The binder covered a largely helical face of the bacterial peroxiredoxin OsmC, where leucines, prolines and other nonpolar side chains formed a greasy patch rimmed by loops and charged residues. Every structure and every effect on binding described here was computed, not measured.

Target sequence: MPTQKANAVWEGTLKSGKGVMKYGDVTGPFTFASRFENGEGTNPEELLGAAHAGCYSMFLSALLSEKGLVPTISTQAKVHLGDDDGPKITLIELESQVSADGLEDNLLQELGAIAKQKCPVSRLFTGAEVTLQLTLA

Starting binder, our first baseline: GSEEYEEIRAEYKAALKELNAEIAENPDLADGFMQQLAEFFQKFSDELDNGEYADYMDNPDMAAMTMMTMQMFMAAMRAFIQLLRRRRNS

Here is the predicted structure of the unmutated complex.
């Protein structure tokens, strides 16, 4: 049975049409304006930022769970387009807030740094800096 | 399980091959950001093939994270493919 794990469908012309990205049970509408202008909706690069934030959060959750903690993690990824012989991702800023009963900041910072270093998505951005601001909530 | 993972992995590789073909057909329509992301998607595929994440796959939470990441990247690739096709035809 083939699965529809991820898909994108477009309807209409380039400038007046609309698209929908799907992955799992999530849908993300996008348009020419949301990708190439400052229009409403999402875009494929926001999905990459969300994947990075999700990857980091799940990795950190797994490390904290190995310590017997039950965390709540909220992570934001800000993806910066710079200019390096054309537009390219040059910086990704991760901001994460974590709470768990019994969690102390020094353990959080230790495991958060490990998660940043070992998260597969963080390792893949050649030529981009990845930063982390991690806060005990 | 492992059958679902291999299905998602095969779909990921197919999407990547299609994206690269769209870029190669009309390189002026794909900006540097799209090309950077295509290289990024390829690097992720190569690392999965090389066993770089084999230890993660023994952990169910890490395996789920890996599959979710592939699904999100496939959605992004499919969206770029659609945008490139519409730009080519406009």
């Amino acid at each position: 049975m083939p699965t529809q794990k991820a898909n994108a469908v477009w309807e209409g012309t380039l400038k007046s049409g609309k698209g929908v990205m799907k992955y799992g049970d999530v849908t993300g509408p996008f348009t020419f304006a949301s990708r190439f202008e400052n229009g409403e909706g999402t875009n494929p690069e926001e999905l990459l930022g969300a994947a990075h934030a999700g990857c980091y959060s799940m990795f950190l959750s797994a490390l904290l769970s190995e310590k017997g903690l039950v965390p709540t993690i909220s992570t934001q990824a800000k993806v910066h387009l710079g200019d390096d012989d054309g537009p390219k991702i040059t910086l990704i800023e991760l901001e994460s807030q974590v709470s768990a009963d019994g969690l102390e900041d020094n353990l959080l910072q230790e495991l958060g740094a490990i998660a940043k270093q070992k998260c597969p998505v963080s390792r893949l951005f050649t030529g981009a800096e990845v930063t982390l601001q991690l806060t005990l909530a | 399980g492992s059958e679902e993972y291999e299905e998602i992995r095969a779909e990921y590789k197919a999407a990547l091959k299609e994206l690269n073909a769209e870029i190669a057909e009309n390189p002026d329509l794909a900006d540097g950001f799209m090309q950077q992301l295509a290289e990024f998607f390829q690097k992720f595929s190569d690392e999965l093939d090389n066993g770089e994440y084999a230890d993660y796959m023994d952990n169910p939470d890490m395996a789920a994270m890996t599959m979710m990441t592939m699904q999100m990247f496939m959605a992004a690739m499919r969206a770029f493919i659609q945008l490139l096709r519409r730009r080519r035809n406009s």

## Round 1: F40I

We began with F40I in the binder's second helix, where Phe40 lay against target Val121, Leu124 and Phe125. Predicted binding was greatly enhanced, and this became the baseline. Ile40 kept the contacts with Leu124 and Phe125, while binder Tyr56 gained a hydrogen bond to target Arg123. A compact, branched side chain probably fitted this nonpolar spot better than a ring.

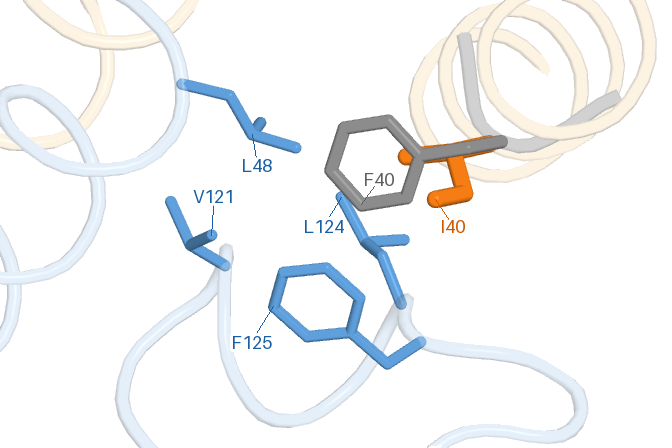
F40I beside target Leu48, Val121, Leu124 and Phe125, with the old side chain gray, the new one orange and target residues blue. In every panel, a dashed line is a polar contact in that particular model; a bond that most other predictions lack is treated as absent in the text.

## Round 2: E7H+Q71D+A76L

Binder Glu7 formed a salt bridge with target Lys5. On the binder's fourth helix, Gln71 grazed the target around Tyr23, and Ala76 grazed target Pro44 and Leu47. Our calculations indicated that E7H+Q71D+A76L strongly disfavored complex formation. The binder shifted, leaving His7 without a steady partner, Asp71 against target Ser34, and Leu76 against target Leu47 and Leu48. Losing the salt bridge may have mattered, but no mutation could be blamed individually.

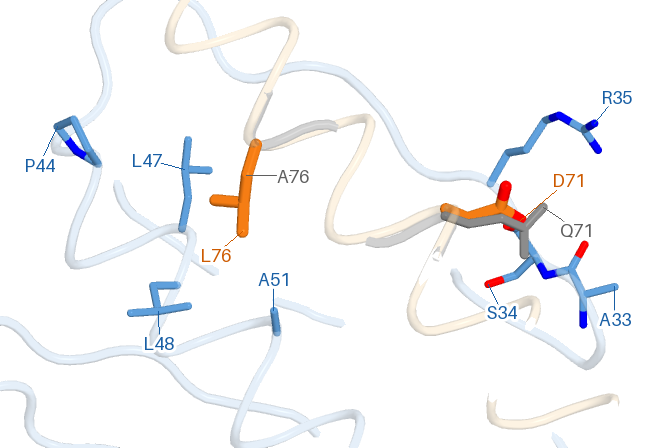
Q71D+A76L near target Ser34, Leu47 and Leu48, with the old binder overlaid on the new pose.

## Round 3: A79L

A79L enlarged a fourth-helix alanine that touched target Met21 and Phe30. It seemed to leave predicted affinity intact, and the baseline stood. The binder repositioned, with Leu79 meeting target Asn38, Thr42, Asn43 and Pro44, and binder Asp61 reaching target Leu14. The new contacts apparently offset those given up.

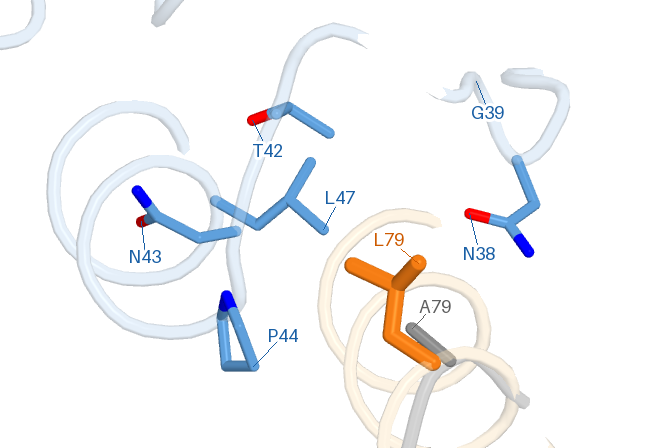
A79L near target Asn38, Thr42, Asn43 and Pro44, with the old binder overlaid on the new pose.

## Round 4: F80M

Next we examined F80M, at a binder ring resting on target Pro44. Modelled binding was diminished, so the baseline kept Phe80. Methionine still reached Pro44, but binder Tyr56 lost its contact with target Phe59 and its hydrogen bond to the backbone of target Lys118. A flexible chain may have braced this arrangement less well.

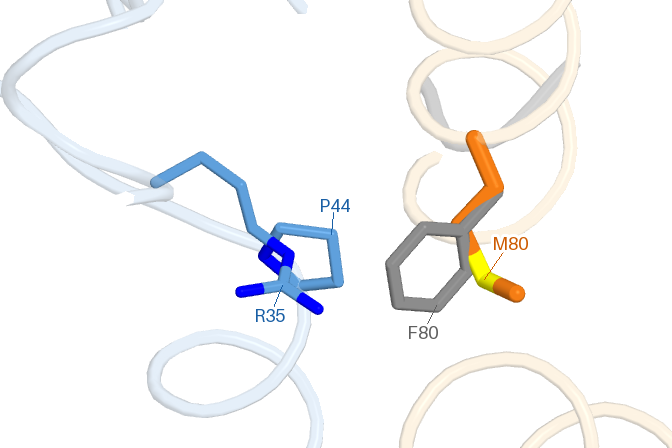
F80M beside target Arg35 and Pro44.

## Round 5: Q82A

Binder Gln82, further along the fourth helix, leaned on target Ala8 and Trp10. The calculations indicated that Q82A weighed heavily against complex formation, and it was dropped. Alanine made no lasting contact and the binder moved, suggesting that glutamine's reach had helped hold this placement.

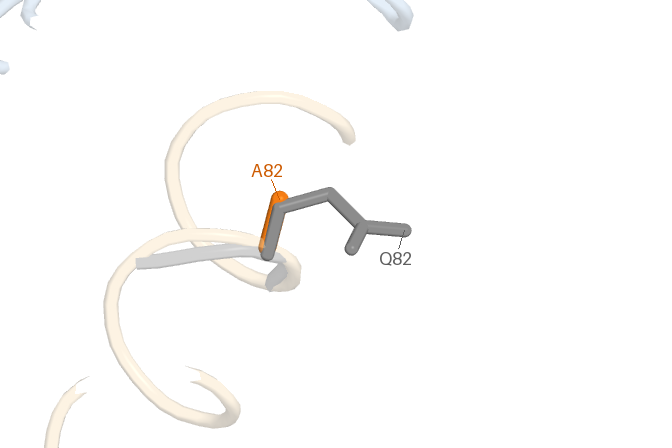
Q82A, with the old binder overlaid on the new pose and no target residue near enough to draw.

## Round 6: E11H

E11H replaced a first-helix glutamate that formed a salt bridge with target Lys5. It seemed to diminish predicted affinity and was not kept. His11 still touched the lysine, but histidine is mostly uncharged at neutral pH, and the missing charge pair was the likely cost.

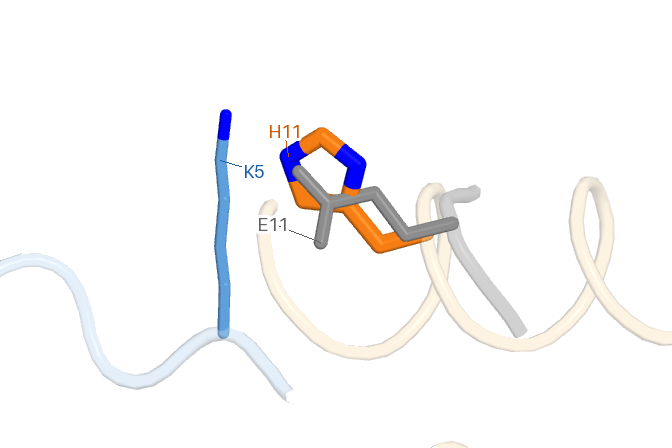
E11H beside target Lys5.

## Round 7: F80I

With F80I we returned to binder Phe80 and its partner, target Pro44. Computed binding was essentially unaffected, and the baseline stayed. Ile80 held the proline, and binder Ala76 joined it there. An aromatic ring thus appeared unnecessary, although the contacts did not clearly explain why isoleucine fared better than methionine.

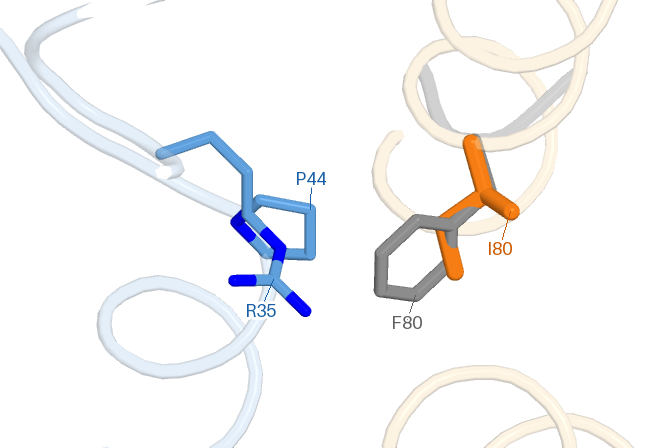
F80I beside target Arg35 and Pro44.

## Round 8: Y53T

In the binder's third helix, Tyr53 lay against target Pro120 and Arg123. Our calculations indicated that Y53T strongly disfavored complex formation. The variant could not be placed reliably on the target and was discarded. Aromatic rings offer broad faces to proline and arginine, and threonine was presumably too small to substitute.

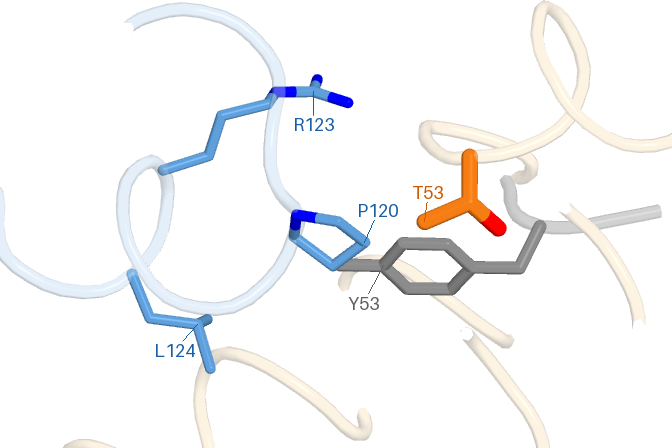
Y53T beside target Pro120, Arg123 and Leu124.

## Round 9: K43I+Y53W+M72W

Binder Lys43 hydrogen-bonded to the backbone of target Arg123 and touched Leu124. Binder Tyr53 covered target Pro120 and Arg123, while binder Met72 nestled among target Tyr23, Leu47, Ala50 and Ala51. K43I+Y53W+M72W seemed to diminish predicted affinity sharply, and no trustworthy arrangement emerged. Two tryptophans may have crowded the interface, and isoleucine's side chain cannot donate a hydrogen bond, but these effects were not separated.

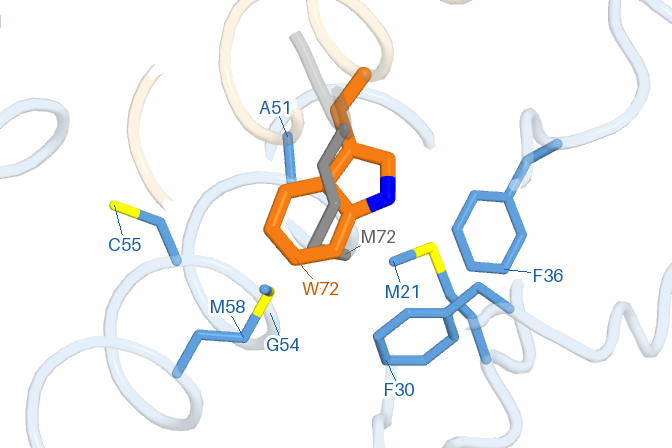
M72W among target Met21, Phe30, Phe36, Ala51 and Met58.

## Round 10: R87K

Here we examined R87K, near the end of the fourth helix, where binder Arg87 touched target Leu14. Predicted binding was diminished, and arginine stayed. Lysine preserved both charge and contact, though the salt bridge from binder Asp31 to target Arg35 disappeared. The local contacts offered no explanation.

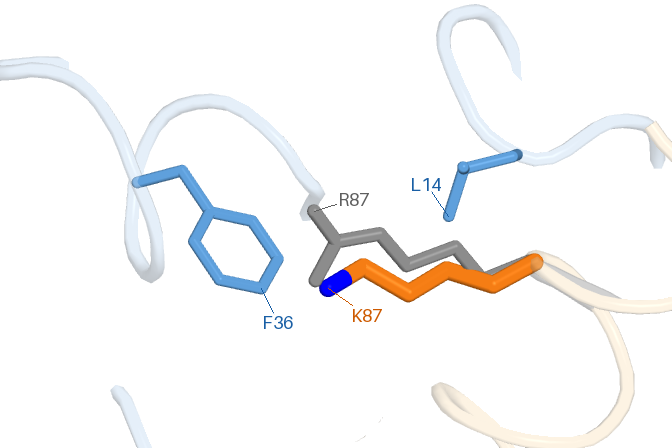
R87K beside target Leu14 and Phe36.

## Round 11: E7W+G32D+M74Y

Binder Glu7 paired with target Lys5, binder Gly32 skimmed target Pro87 and Lys88, and binder Met74 touched target Ala6. By our calculations, E7W+G32D+M74Y made complex formation far less favorable, and the baseline held. The binder's position became too uncertain to read contacts. Lost charge pairing, added bulk or lost glycine flexibility could each have contributed.

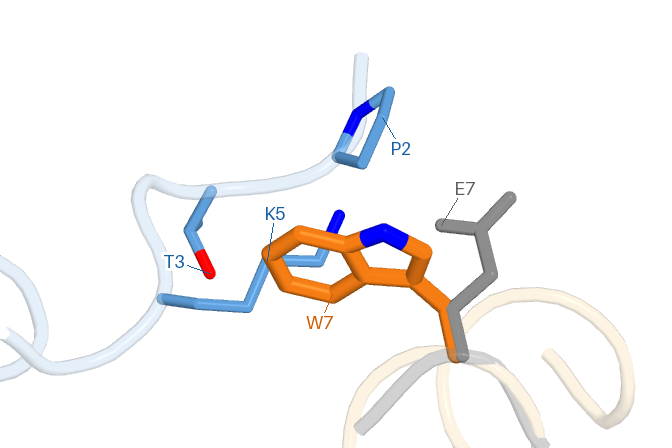
E7W near target Pro2, Thr3 and Lys5, with the variant overlaid on the earlier pose.

## Round 12: T66L+A79N+F80M

On the binder's fourth helix, Thr66 only brushed target Pro120, Ala79 met target Met21 and Phe30, and Phe80 sat on target Pro44. T66L+A79N+F80M seemed to enhance predicted affinity greatly, and all three mutations entered the baseline.

The binder shifted, with Leu66 settling on Pro120 and both Asn79 and Met80 on Pro44. Binder Leu37, Asp61 and Met68 gained target Pro44, Leu14 and Cys55, respectively. Better coverage of the two prolines was a plausible reason, though no single mutation could take the credit. F80M alone had been unfavorable, so its companions either outweighed it or changed its setting.

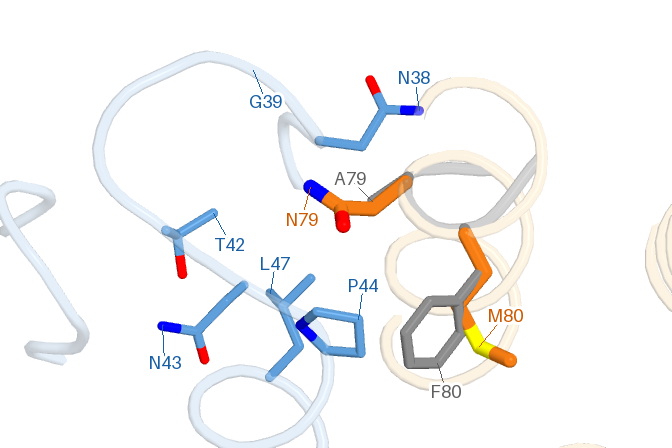
A79N+F80M near target Gly39, Thr42, Asn43 and Pro44, with the old binder overlaid on the new pose.

## Round 13: M80L

We then examined M80L, where the binder's new methionine touched target Pro44. Modelled binding was little affected, and Met80 remained. Leucine made the same contact, suggesting that either nonpolar chain could serve in this placement.

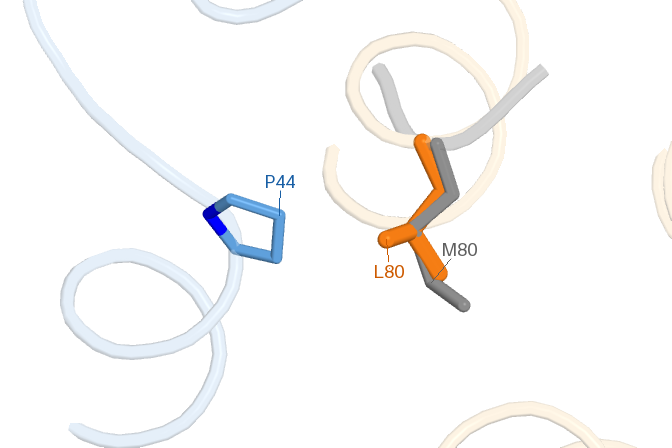
M80L beside target Pro44.

## Round 14: Q71Y

Binder Gln71 now hydrogen-bonded to the backbone of target Ser34 and touched Phe36 in the same loop. Our calculations indicated that Q71Y was neutral toward complex formation, so it was not adopted. Tyrosine kept Phe36 but lost the hydrogen bond, and contact between the rings perhaps compensated.

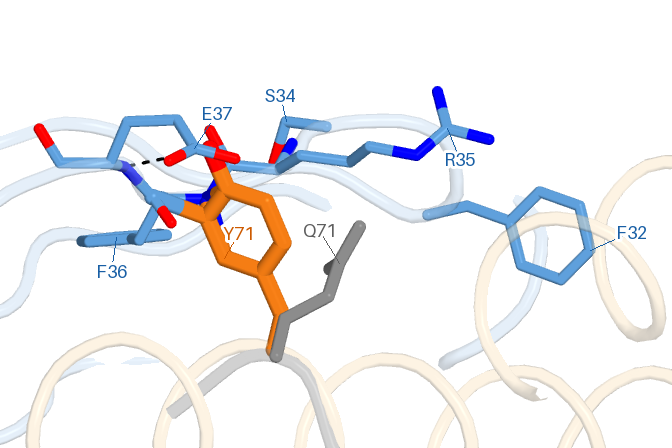
Q71Y beside target Phe32, Ser34, Arg35 and Phe36.

## Round 15: L37P

L37P altered a second-helix leucine that rested on target Pro44 and Leu48. It seemed to leave predicted affinity intact, and the baseline kept leucine. Pro37 retained only Leu48, and the backbone hydrogen bond between binder Phe33 and target Pro87 vanished. Proline usually strains a helix, and the contacts did not explain this tolerance.

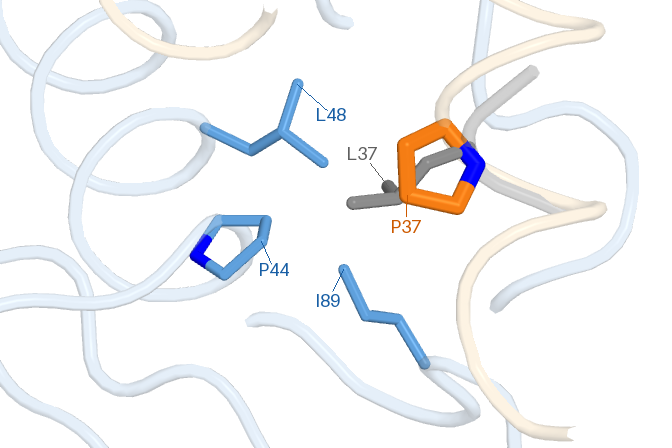
L37P beside target Pro44, Leu48 and Ile89.

## Round 16: I40M

With I40M we revisited binder Ile40, seated against target Leu124 and Phe125. Computed binding was greatly diminished, and isoleucine stayed. No dependable placement was found. Since both phenylalanine and methionine fared worse here, the site probably rewarded a short, branched shape beyond mere hydrophobicity.

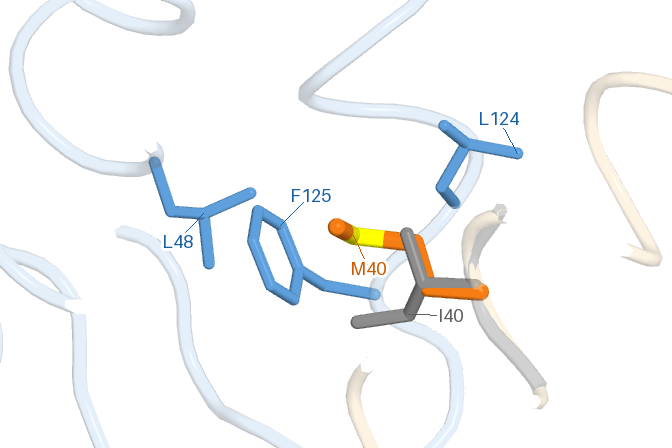
I40M near target Leu48, Leu124 and Phe125, with the variant overlaid on the earlier pose.

## Round 17: F33L

Binder Phe33, early in the second helix, touched target Pro44, Glu45, Leu81, Pro87 and Ile89, and shared a backbone hydrogen bond with Pro87. Our calculations indicated that F33L favored complex formation, and it was carried forward. Leucine kept everything except Pro44, which gained binder Ala76 and lost binder Asn79. The smaller side chain may have fitted this pocket more comfortably.

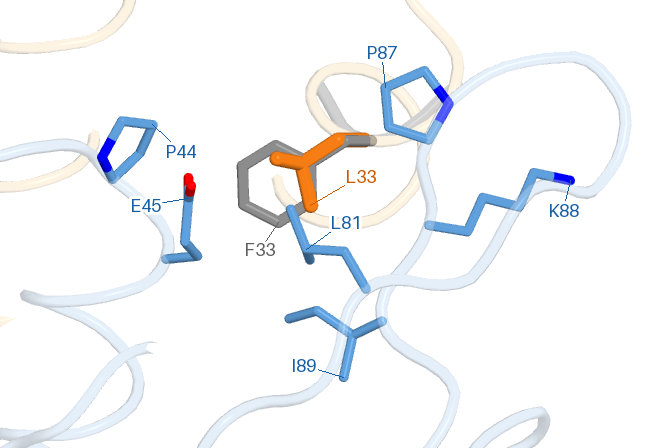
F33L among target Pro44, Glu45, Leu81, Pro87 and Ile89.

## What the predictions favored

The best design carried F33L+F40I+T66L+A79N+F80M. Its predicted binding was far better than that of the starting binder, and its interface was modelled with confidence.

Final sequence: GSEEYEEIRAEYKAALKELNAEIAENPDLADGLMQQLAEIFQKFSDELDNGEYADYMDNPDMAAMLMMTMQMFMAAMRNMIQLLRRRRNS

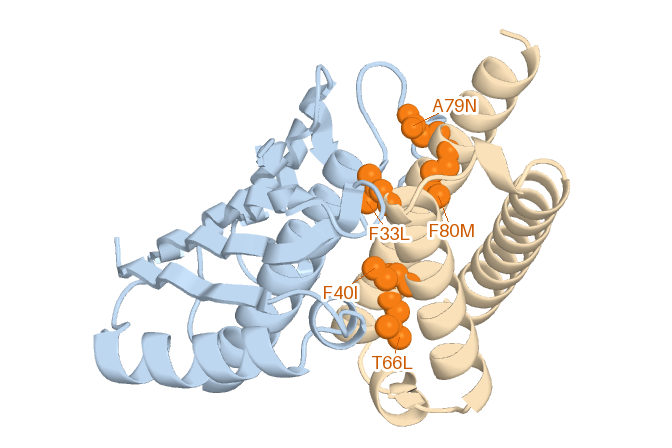
The final complex, with the target pale blue, the binder pale orange and side chains that differ from the start as orange spheres.

Against OsmC, the predictions favored compact nonpolar side chains on the binder's second helix: leucine at 33, facing target Leu81 and Ile89, and isoleucine at 40, facing target Leu124 and Phe125. Around target Pro120 and Arg123, they favored keeping binder Tyr53, accompanied by a salt bridge from binder Glu52 and a hydrogen bond from binder Lys43.

On the fourth helix, binder Met65, Met68, Met72 and Phe73 covered the target's helical face. Binder Leu66, Asn79 and Met80 were favored as a set, with Asn79 finally hydrogen-bonding to the backbone of target Gly39 and Thr42. Position 71 accepted tyrosine, and position 80 took several nonpolar residues, depending on context.

The predictions argued against phenylalanine or methionine at 40, threonine at 53, and the combinations that introduced several large aromatic residues at once. In the earlier placement they also favored keeping binder Glu11, Gln82 and Arg87, though none was retested after the baseline shifted.